Substitutions in a minibinder against ribosomal silencing factor RsfS

The target is RsfS from a Lentisphaerota bacterium: MRLWNPRRFAAGNPAGRKGATIKPAVLLKKMRAALADRKAEDMLAFDVRRVSDITDYVLLASAGSTPHLRALTEEMERVLEEQGVRQYRISGEPSTGWVVVDCLDVVAHLMLEDKRKYYALEELWERAPRVR

The starting design is a helical minibinder of 88 residues: SKKEEEAEKALKKITLNLLLLPIYMNEGQNYEDNKEEIKKAIEKFSKKIEKYLKKGEKILKDIPENKELKKLIEKRKKRFEKFMKAIQ

Predicted starting complex, target first:
């Protein structure tokens, strides 16, 4: 199991990629579009660059069922692989109702609706701009 | 003010650790062999949240007029309590 590594933000990106690396805002758009195509619900995205030093964007999306959450998770893996994102981690399982997709510049929370409402993660980012 | 800046820093640290805690909350059931490492990580972040909540609440006593900051710190405490219930 790979645990979150705090060193990921100490000296910048360890690979030092340029040119071929997708810009974080573009990656966010592709992730959002893919989730929308798979009918994710209640999607919100936050620009957290001014209030966080561990990521640029936070993305929230709800799923209506465990199979739906699994499909969303698989779609995120597909998008990340398609875009050449090599450093990412998926934590949790669709069966638990909460999956975290951490690709450094974007942290996505994919959740069943009851988990989404219970934890209300969007309230953590009330001081961050919404991404249209 | 300096007191407001200190409370803002505490709020930021609480928020950061509340972002990190779910990563470990969601790993425990899938990796039995790493159970102790996951417990230690959860305890570490939980203790940091408790520390900064205590610090923030202490500072708020010195700036009672800042009701917005008080409300935000109370919201973070409530969310932390939800996470702690889910871990148990």
């Amino acid at each position: 199991m790979r645990l979150w590594n705090p060193r990921r933000f100490a000296a910048g990106n360890p690979a030092g990629r340029k040119g071929a690396t997708i810009k974080p805002a573009v990656l966010l758009k592709k992730m959002r579009a893919a989730l929308a195509d798979r009918k994710a619900e209640d999607m919100l995205a936050f620009d957290v660059r001014r209030v966080s030093d561990i990521t640029d964007y936070v993305l929230l999306a709800s799923a209506g069922s465990t199979p739906h959450l699994r499909a969303l998770t698989e779609e995120m893996e597909r998008v990340l692989e398609e875009q050449g994102v090599r450093q990412y981690r998926i934590s949790g399982e669709p069966s638990t109702g909460w999956v975290v997709v951490d690709c450094l510049d974007v942290v996505a929370h994919l959740m069943l609706e009851d988990k989404r409402k219970y934890y209300a993660l969007e309230e953590l980012w009330e001081r961050a701009p919404r991404v249209r | 003010s300096k007191k407001e800046e200190e409370a803002e820093k505490a709020l930021k640290k609480i928020t950061l650790n509340l972002l990190l805690l779910p990563i470990y909350m969601n790993e425990g059931q899938n990796y039995e062999d790493n159970k102790e490492e996951i417990k230690k990580a959860i305890e570490k972040f939980s203790k940091k949240i408790e520390k900064y909540l205590k610090k923030g609440e202490k500072i708020l006593k010195d700036i009672p007029e800042n009701k917005e900051l008080k409300k935000l710190i109370e919201k973070r405490k409530k969310r932390f309590e939800k996470f702690m219930k889910a871990i148990q």

The site has a nonpolar middle, formed by target I54, W98, Y119, L121, L124 and W125. Around it lie the target's N-terminal stretch, a loop bearing S52 and D53, and the charged residues E123, E126 and R127. The binder meets this surface mainly with helices 1 and 3. All structures and binding effects here are predictions, made by modelling and scoring interfaces, and none is measured.

Trial 1. What does E8V/L72E, in helices 1 and 3, do to the starting design? Result: Predicted affinity is lower. Binder E8 forms a salt bridge with target R127, and binder L72 rests against target E126 and R127. The variant cannot be placed reliably on the target, so its contacts are unknown. Valine cannot keep the salt bridge, and the new glutamate may be repelled by target E126, but the two effects cannot be separated.

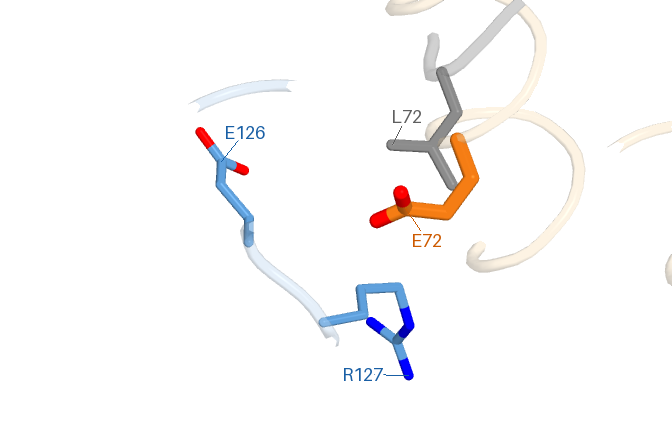
Binder L72E beside target E126 and R127, with the old side chain in gray, the new one in orange and the target's residues in blue. The close-ups each come from a single predicted structure, whose polar contacts are dashed; the text goes by what most predictions agree on, which may be fewer bonds.

Trial 2. How does the design respond to two smaller side chains, L18V/F83A? Result: It is inferior by the score. Binder L18, in helix 1, touches target L124, while binder F83, in helix 3, lies against target W98, Y119 and L121. No dependable bound arrangement emerges for the variant. Both substitutions remove nonpolar bulk that probably covers the middle of the site, and either could be responsible.

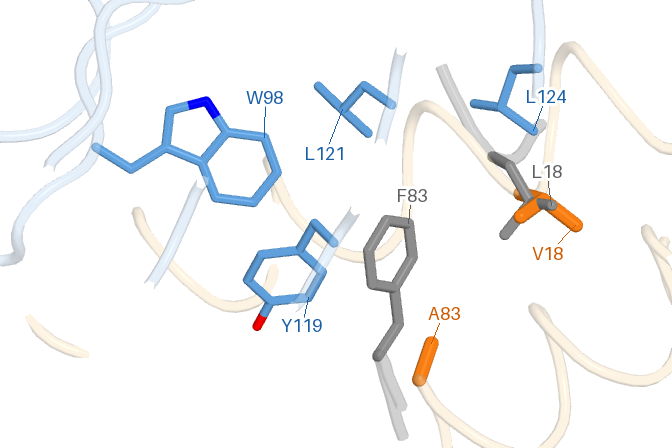
Binder L18V/F83A with target W98, Y119, L121 and L124.

Trial 3. What about L18A/K85R? Result: Predicted affinity is lower, and the starting design remains the running best. Again the model finds no convincing way to seat the binder. Binder K85, in helix 3, only grazes target Y118, and arginine preserves its charge. Shortening binder L18, which meets target L124, therefore seems the likelier cause, although this pair does not prove it.

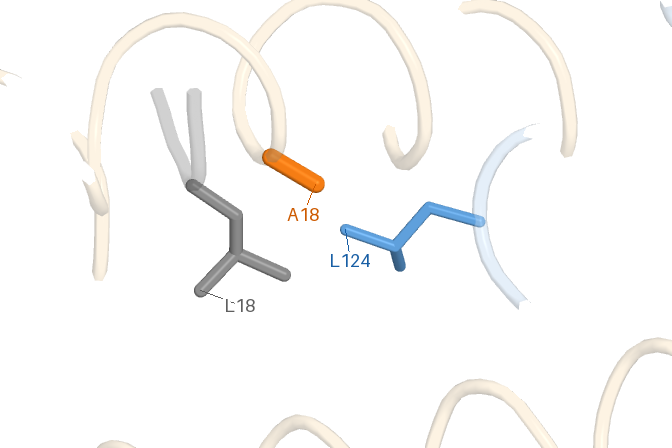
Binder L18A with target L124.

Trial 4. What follows from L20M, which puts a more flexible side chain in helix 1? Result: The variant is superior by the score and becomes the running best. The leucine touches target W4 and I54, whereas the methionine keeps only I54. Nearby, binder P22 gains contact with target H109 and binder I23 gains a backbone hydrogen bond to target S91, while binder Y24 loses its bond to the backbone of target W4. Methionine's own contacts do not explain the gain, which may come from these small adjustments along the helix.

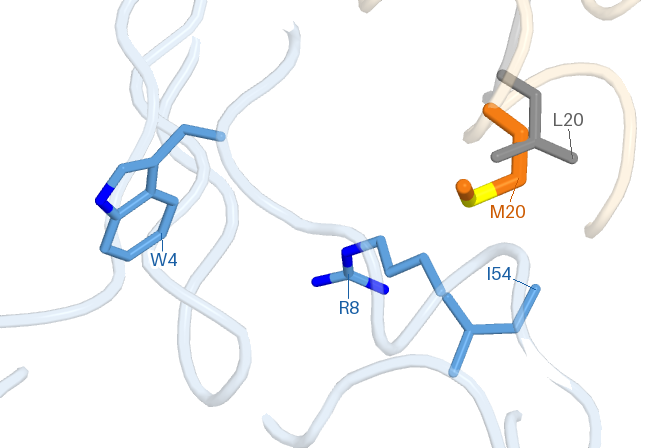
Binder L20M with target W4, R8 and I54.

Trial 5. How does an aromatic ring fare earlier in helix 1, with K12Y? Result: Predicted affinity is far lower. Binder K12 lies against target V51, and with tyrosine there the complex has no reliable geometry. This target loop also carries the acidic D53, so a flexible, positive side chain may suit it better than a broad, neutral ring.

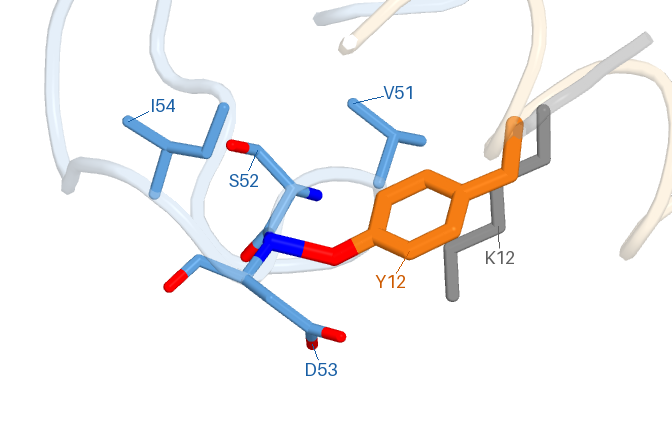
Binder K12Y with target V51, S52, D53 and I54.

Trial 6. What happens one turn along when L16D trades a nonpolar residue for an acid? Result: The design is far superior by the score, and L16D joins L20M in the running best. Leucine sits against target S52 and I54. Aspartate keeps both contacts and adds hydrogen bonds to target S52 and the backbone of D53, while binder M20 picks up target R7. The new carboxylate is close to the negative charge of target D53, but the hydrogen bonds apparently outweigh that cost. An acidic loop can still offer donors to an acid, through its backbone and hydroxyl groups.

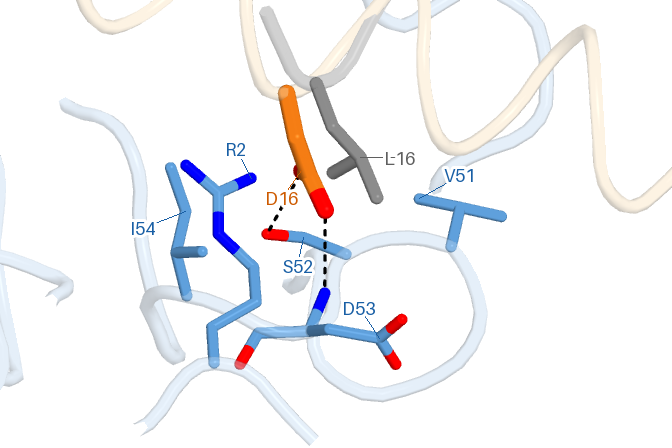
Binder L16D with target R2, V51, S52, D53 and I54.

Trial 7. With D16 in place on the binder, what does the reversal M20L do? Result: Predicted affinity is about the same, and the running best keeps methionine. Methionine touches target R7 and I54, and leucine touches P6 and I54. The backbone hydrogen bond from binder I23 to target S91 disappears without evident cost. Methionine's earlier advantage thus seems to depend on the surrounding sequence.

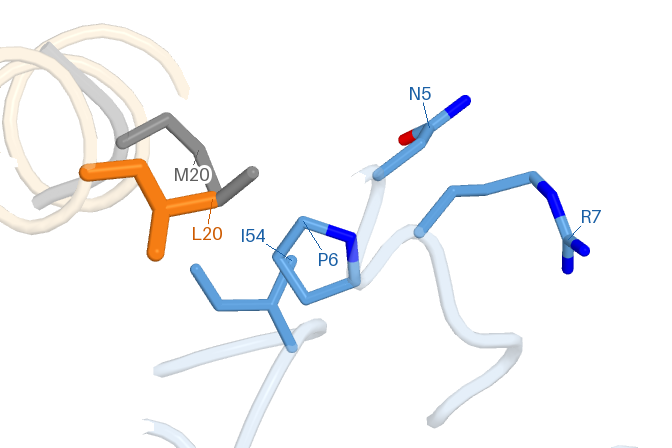
Binder M20L with target N5, P6, R7 and I54.

Trial 8. What does R76P, a proline within helix 3, do? Result: By the score the two designs are level, and proline is not carried forward. Binder R76 forms a salt bridge with target E126, hydrogen bonds to the backbone of E123 and L124, and leans on L124. Proline retains only the packing. Elsewhere, binder K13 gains a salt bridge with target D53 and binder T15 reaches target L124, which may compensate. A residue with many polar contacts can still be replaceable.

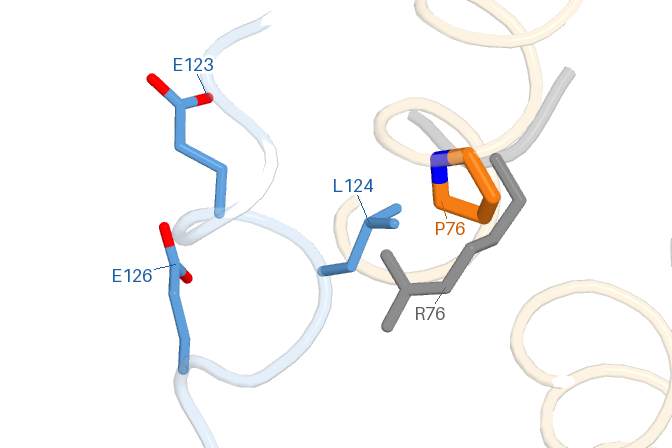
Binder R76P with target E123, L124 and E126.

Trial 9. How does N26H/A86E, in helices 1 and 3, compare? Result: Predicted affinity is higher, and both substitutions enter the running best. Binder N26 touches target S91 and W98. Histidine, whose ring can both pack and form hydrogen bonds, fits among target T96, W98, K115 and Y119 and bonds to the side chain and backbone of T96. Binder A86 scarcely reaches target Y119, whereas the longer glutamate hydrogen bonds to Y118. The binder also shifts, its L19 leaving target I54 and meeting W4. Neither substitution can be given the credit alone.

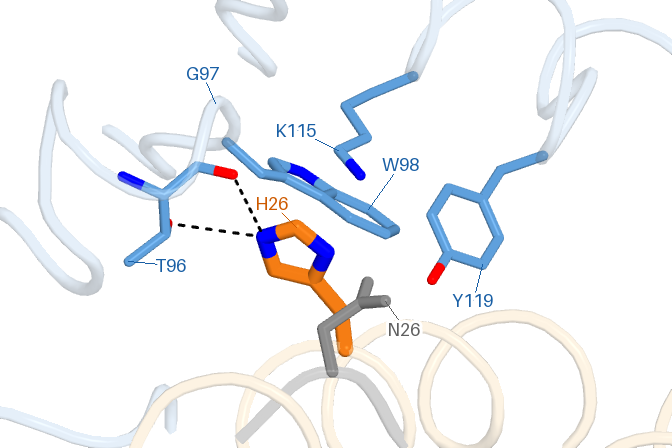
Binder N26H with target T96, W98, K115 and Y119, the old binder laid onto the new pose.

Trial 10. What comes of replacing the proline in helix 1, with P22F? Result: The variant is far inferior by the score. Binder P22 nestles against target W98 and Y119. Phenylalanine keeps those neighbours and adds target H109, M111 and L121, but binder L19 loses target W4, L121 and L124. The large ring plausibly wins its own contacts at the expense of the fit of the helix around it.

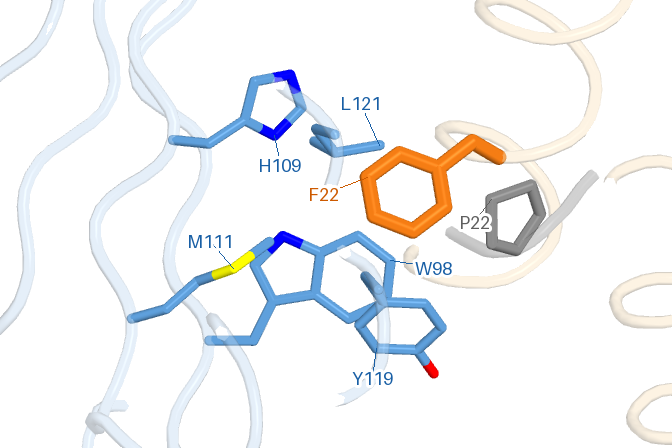
Binder P22F with target W98, H109, M111, Y119 and L121.

Trial 11. And T15N, one polar residue for another in helix 1? Result: Predicted affinity is much lower. Binder T15 rests on target L124, while asparagine hydrogen bonds to that residue's backbone and touches target W125. The binder moves, and its L19 again parts from target W4, L121 and L124. Threonine's methyl group may suit this nonpolar patch, and the new hydrogen bond appears not to repay the disturbed packing.

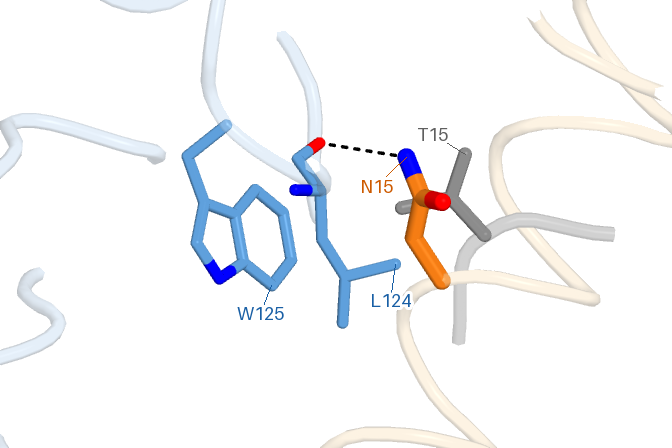
Binder T15N with target L124 and W125.

Trial 12. What does the charge reversal E86K do near the end of helix 3? Result: By the score, it is far inferior. Binder E86 hydrogen bonds to target Y118, whereas lysine finds no lasting partner. Binder M20 also loses target P6, and binder E37 loses target L3. A carboxylate is a good acceptor for a tyrosine hydroxyl, so the lost bond is a reasonable explanation. This shows that position 86 matters in the model, though it does not tell us how much glutamate adds over alanine.

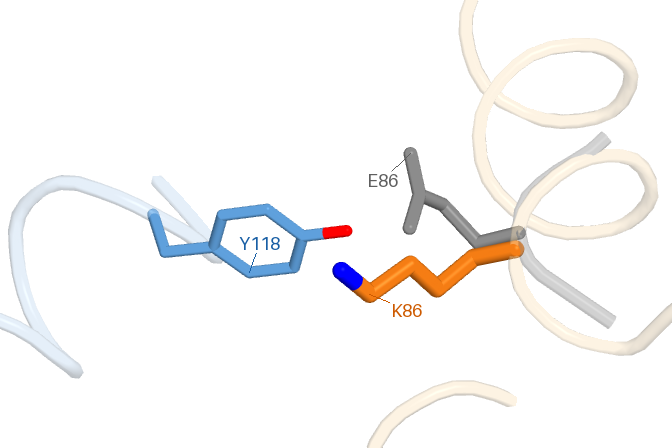
Binder E86K with target Y118.

Trial 13. How does Q29S/E86M fare, with a small polar residue in helix 1 and a nonpolar one in helix 3? Result: It has lower predicted affinity than the running best. Binder position 29 is marginal either way, brushing target Y119 as glutamine and E93 as serine. Methionine at 86 exchanges the bond to target Y118 for packing against W98 and Y119, and the binder changes position. The outcome fits a preference for the hydrogen bond, but Q29S may contribute too.

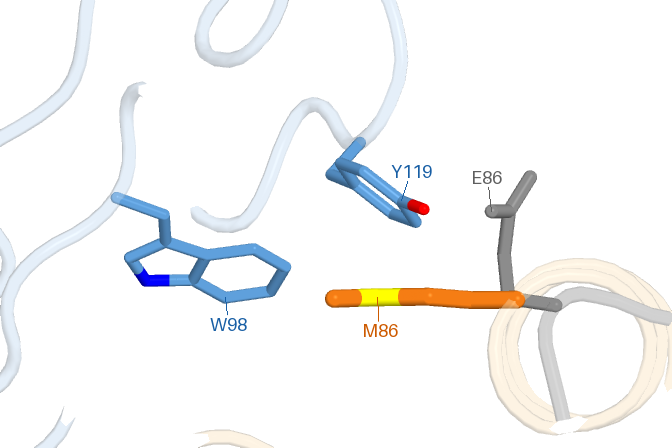
Binder E86M with target W98 and Y119, the old binder laid onto the new pose.

Trial 14. What is the effect of removing a charge from helix 1, with E27N? Result: Predicted affinity is essentially unchanged, so the running best keeps glutamate. Binder E27 lies against target L3, while asparagine touches target M1 and hydrogen bonds to T96. Meanwhile binder H26 gives up a bond to target T96 and gains one to Y119. The polar partners seem to be reshuffled with no net benefit.

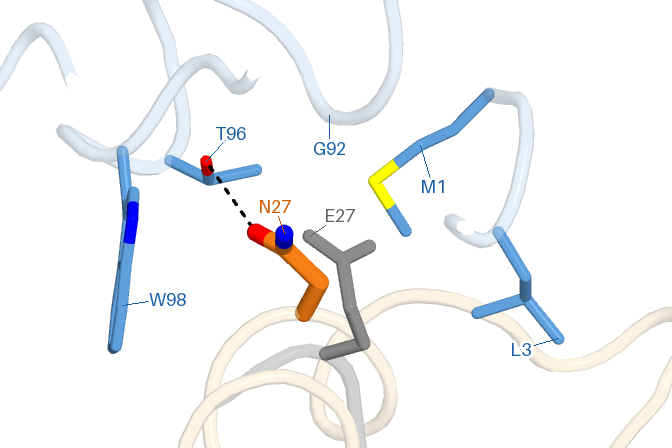
Binder E27N with target M1, L3, G92, T96 and W98.

Trial 15. What about a branched side chain in helix 1, with M20I? Result: The variant is comparable by the score, and methionine stays. In the running best, binder M20 touches target W4 and P6, and isoleucine instead touches P6 and F9. Together with the return to leucine in trial 7, this suggests that the target's N-terminal stretch accepts nonpolar side chains of similar size and differing shape.

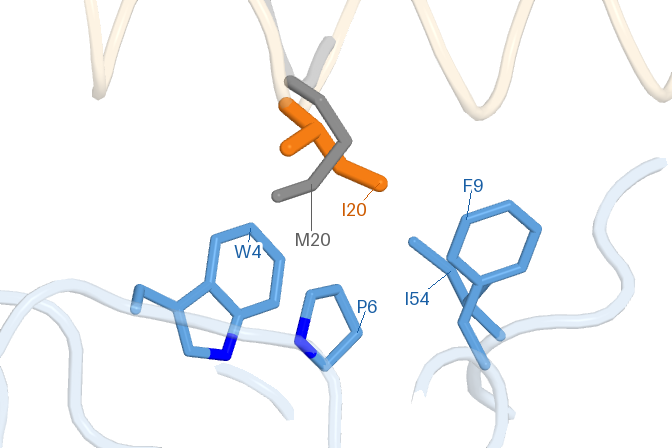
Binder M20I with target W4, P6, F9 and I54.

Trial 16. What does L18A do on its own in the running best? Result: Predicted affinity is far lower. Alanine still touches target L124, as leucine does, but the binder slides and its L19 loses target W4, L121 and L124 while gaining I54, V58 and V107. This time the loss belongs to L18A alone. Leucine's bulk probably holds helix 1 in position in a way that a methyl group cannot.

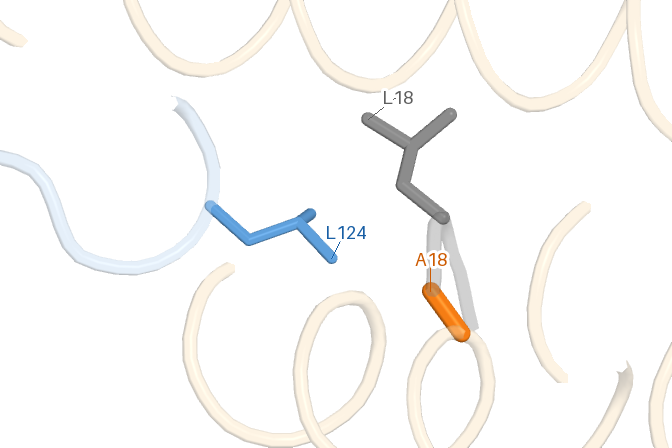
Binder L18A beside target L124.

Trial 17. How does I23Y/Y31W fare, with larger side chains in helix 1 and the following loop? Result: The pair is far inferior by the score. Binder I23 lies against target W4 and W98. Tyrosine keeps W4, loses W98 and reaches target S91, V100 and D102, hydrogen bonding to the last. Binder Y31 touches target M1 and T96, but tryptophan makes no persistent contact. The binder also shifts, taking its L19 away from target W4 and L121. Crowding at 23, lost packing at 31, or both could account for the drop.

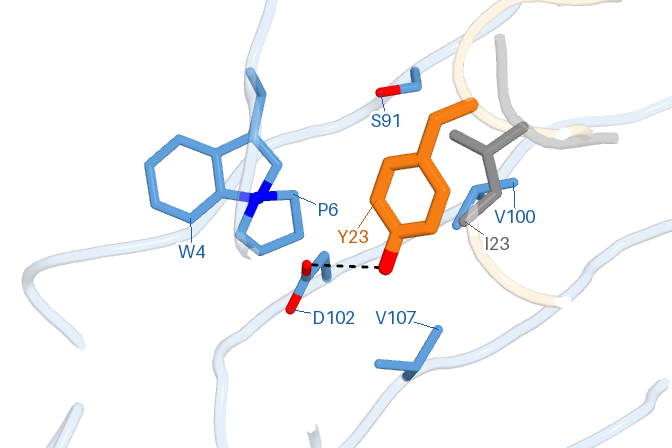
Binder I23Y with target W4, S91, V100 and D102, the old binder laid onto the new pose.

The best design overall is that of trial 9, carrying L16D/L20M/N26H/A86E. Its predicted affinity is far higher than that of the starting design, and its interface is modelled with confidence.

Its sequence is: SKKEEEAEKALKKITDNLLMLPIYMHEGQNYEDNKEEIKKAIEKFSKKIEKYLKKGEKILKDIPENKELKKLIEKRKKRFEKFMKEIQ

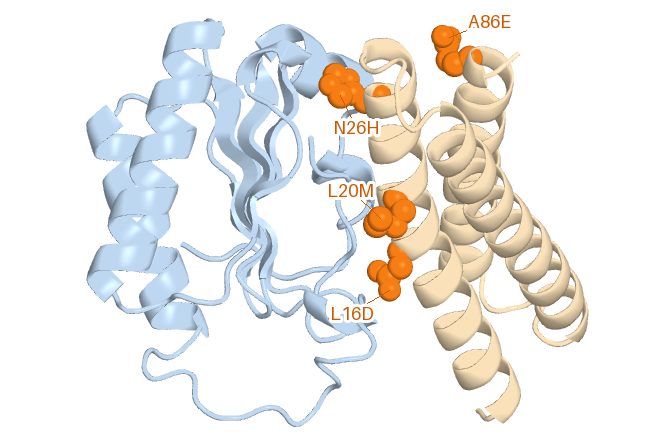
The whole final complex, with the target in pale blue, the binder in pale orange and the side chains that differ from the start as orange spheres.

What, then, does this target want from a binder? The predictions favor a closely fitted, largely nonpolar face on helix 1: binder T15 and L18 against target L124, a compact P22 against target W98 and Y119, and I23 against target W4 and W98. Binder L19 is never substituted, but it loses target W4 and L121 in several inferior variants. On helix 3, binder F83 against target Y119 appears worth keeping, although it, like I23, is changed only as part of a pair.

Around that face, the predictions favor well-placed polar groups. The clearest is aspartate at binder position 16, bonding to target S52 and the backbone of D53. Histidine at 26, facing target T96, and glutamate at 86, facing target Y118, are favored together. There is more freedom at binder position 20, which takes various medium-sized nonpolar residues, and at 27 and 76, which each tolerate the replacement tried.

On the binder, the predictions argue against aromatic bulk at 12 or 22, shrinking 18, asparagine at 15 and lysine at 86. They also caution against judging a substitution by its own new contacts, since these can come with a poorer fit for the rest of the helix.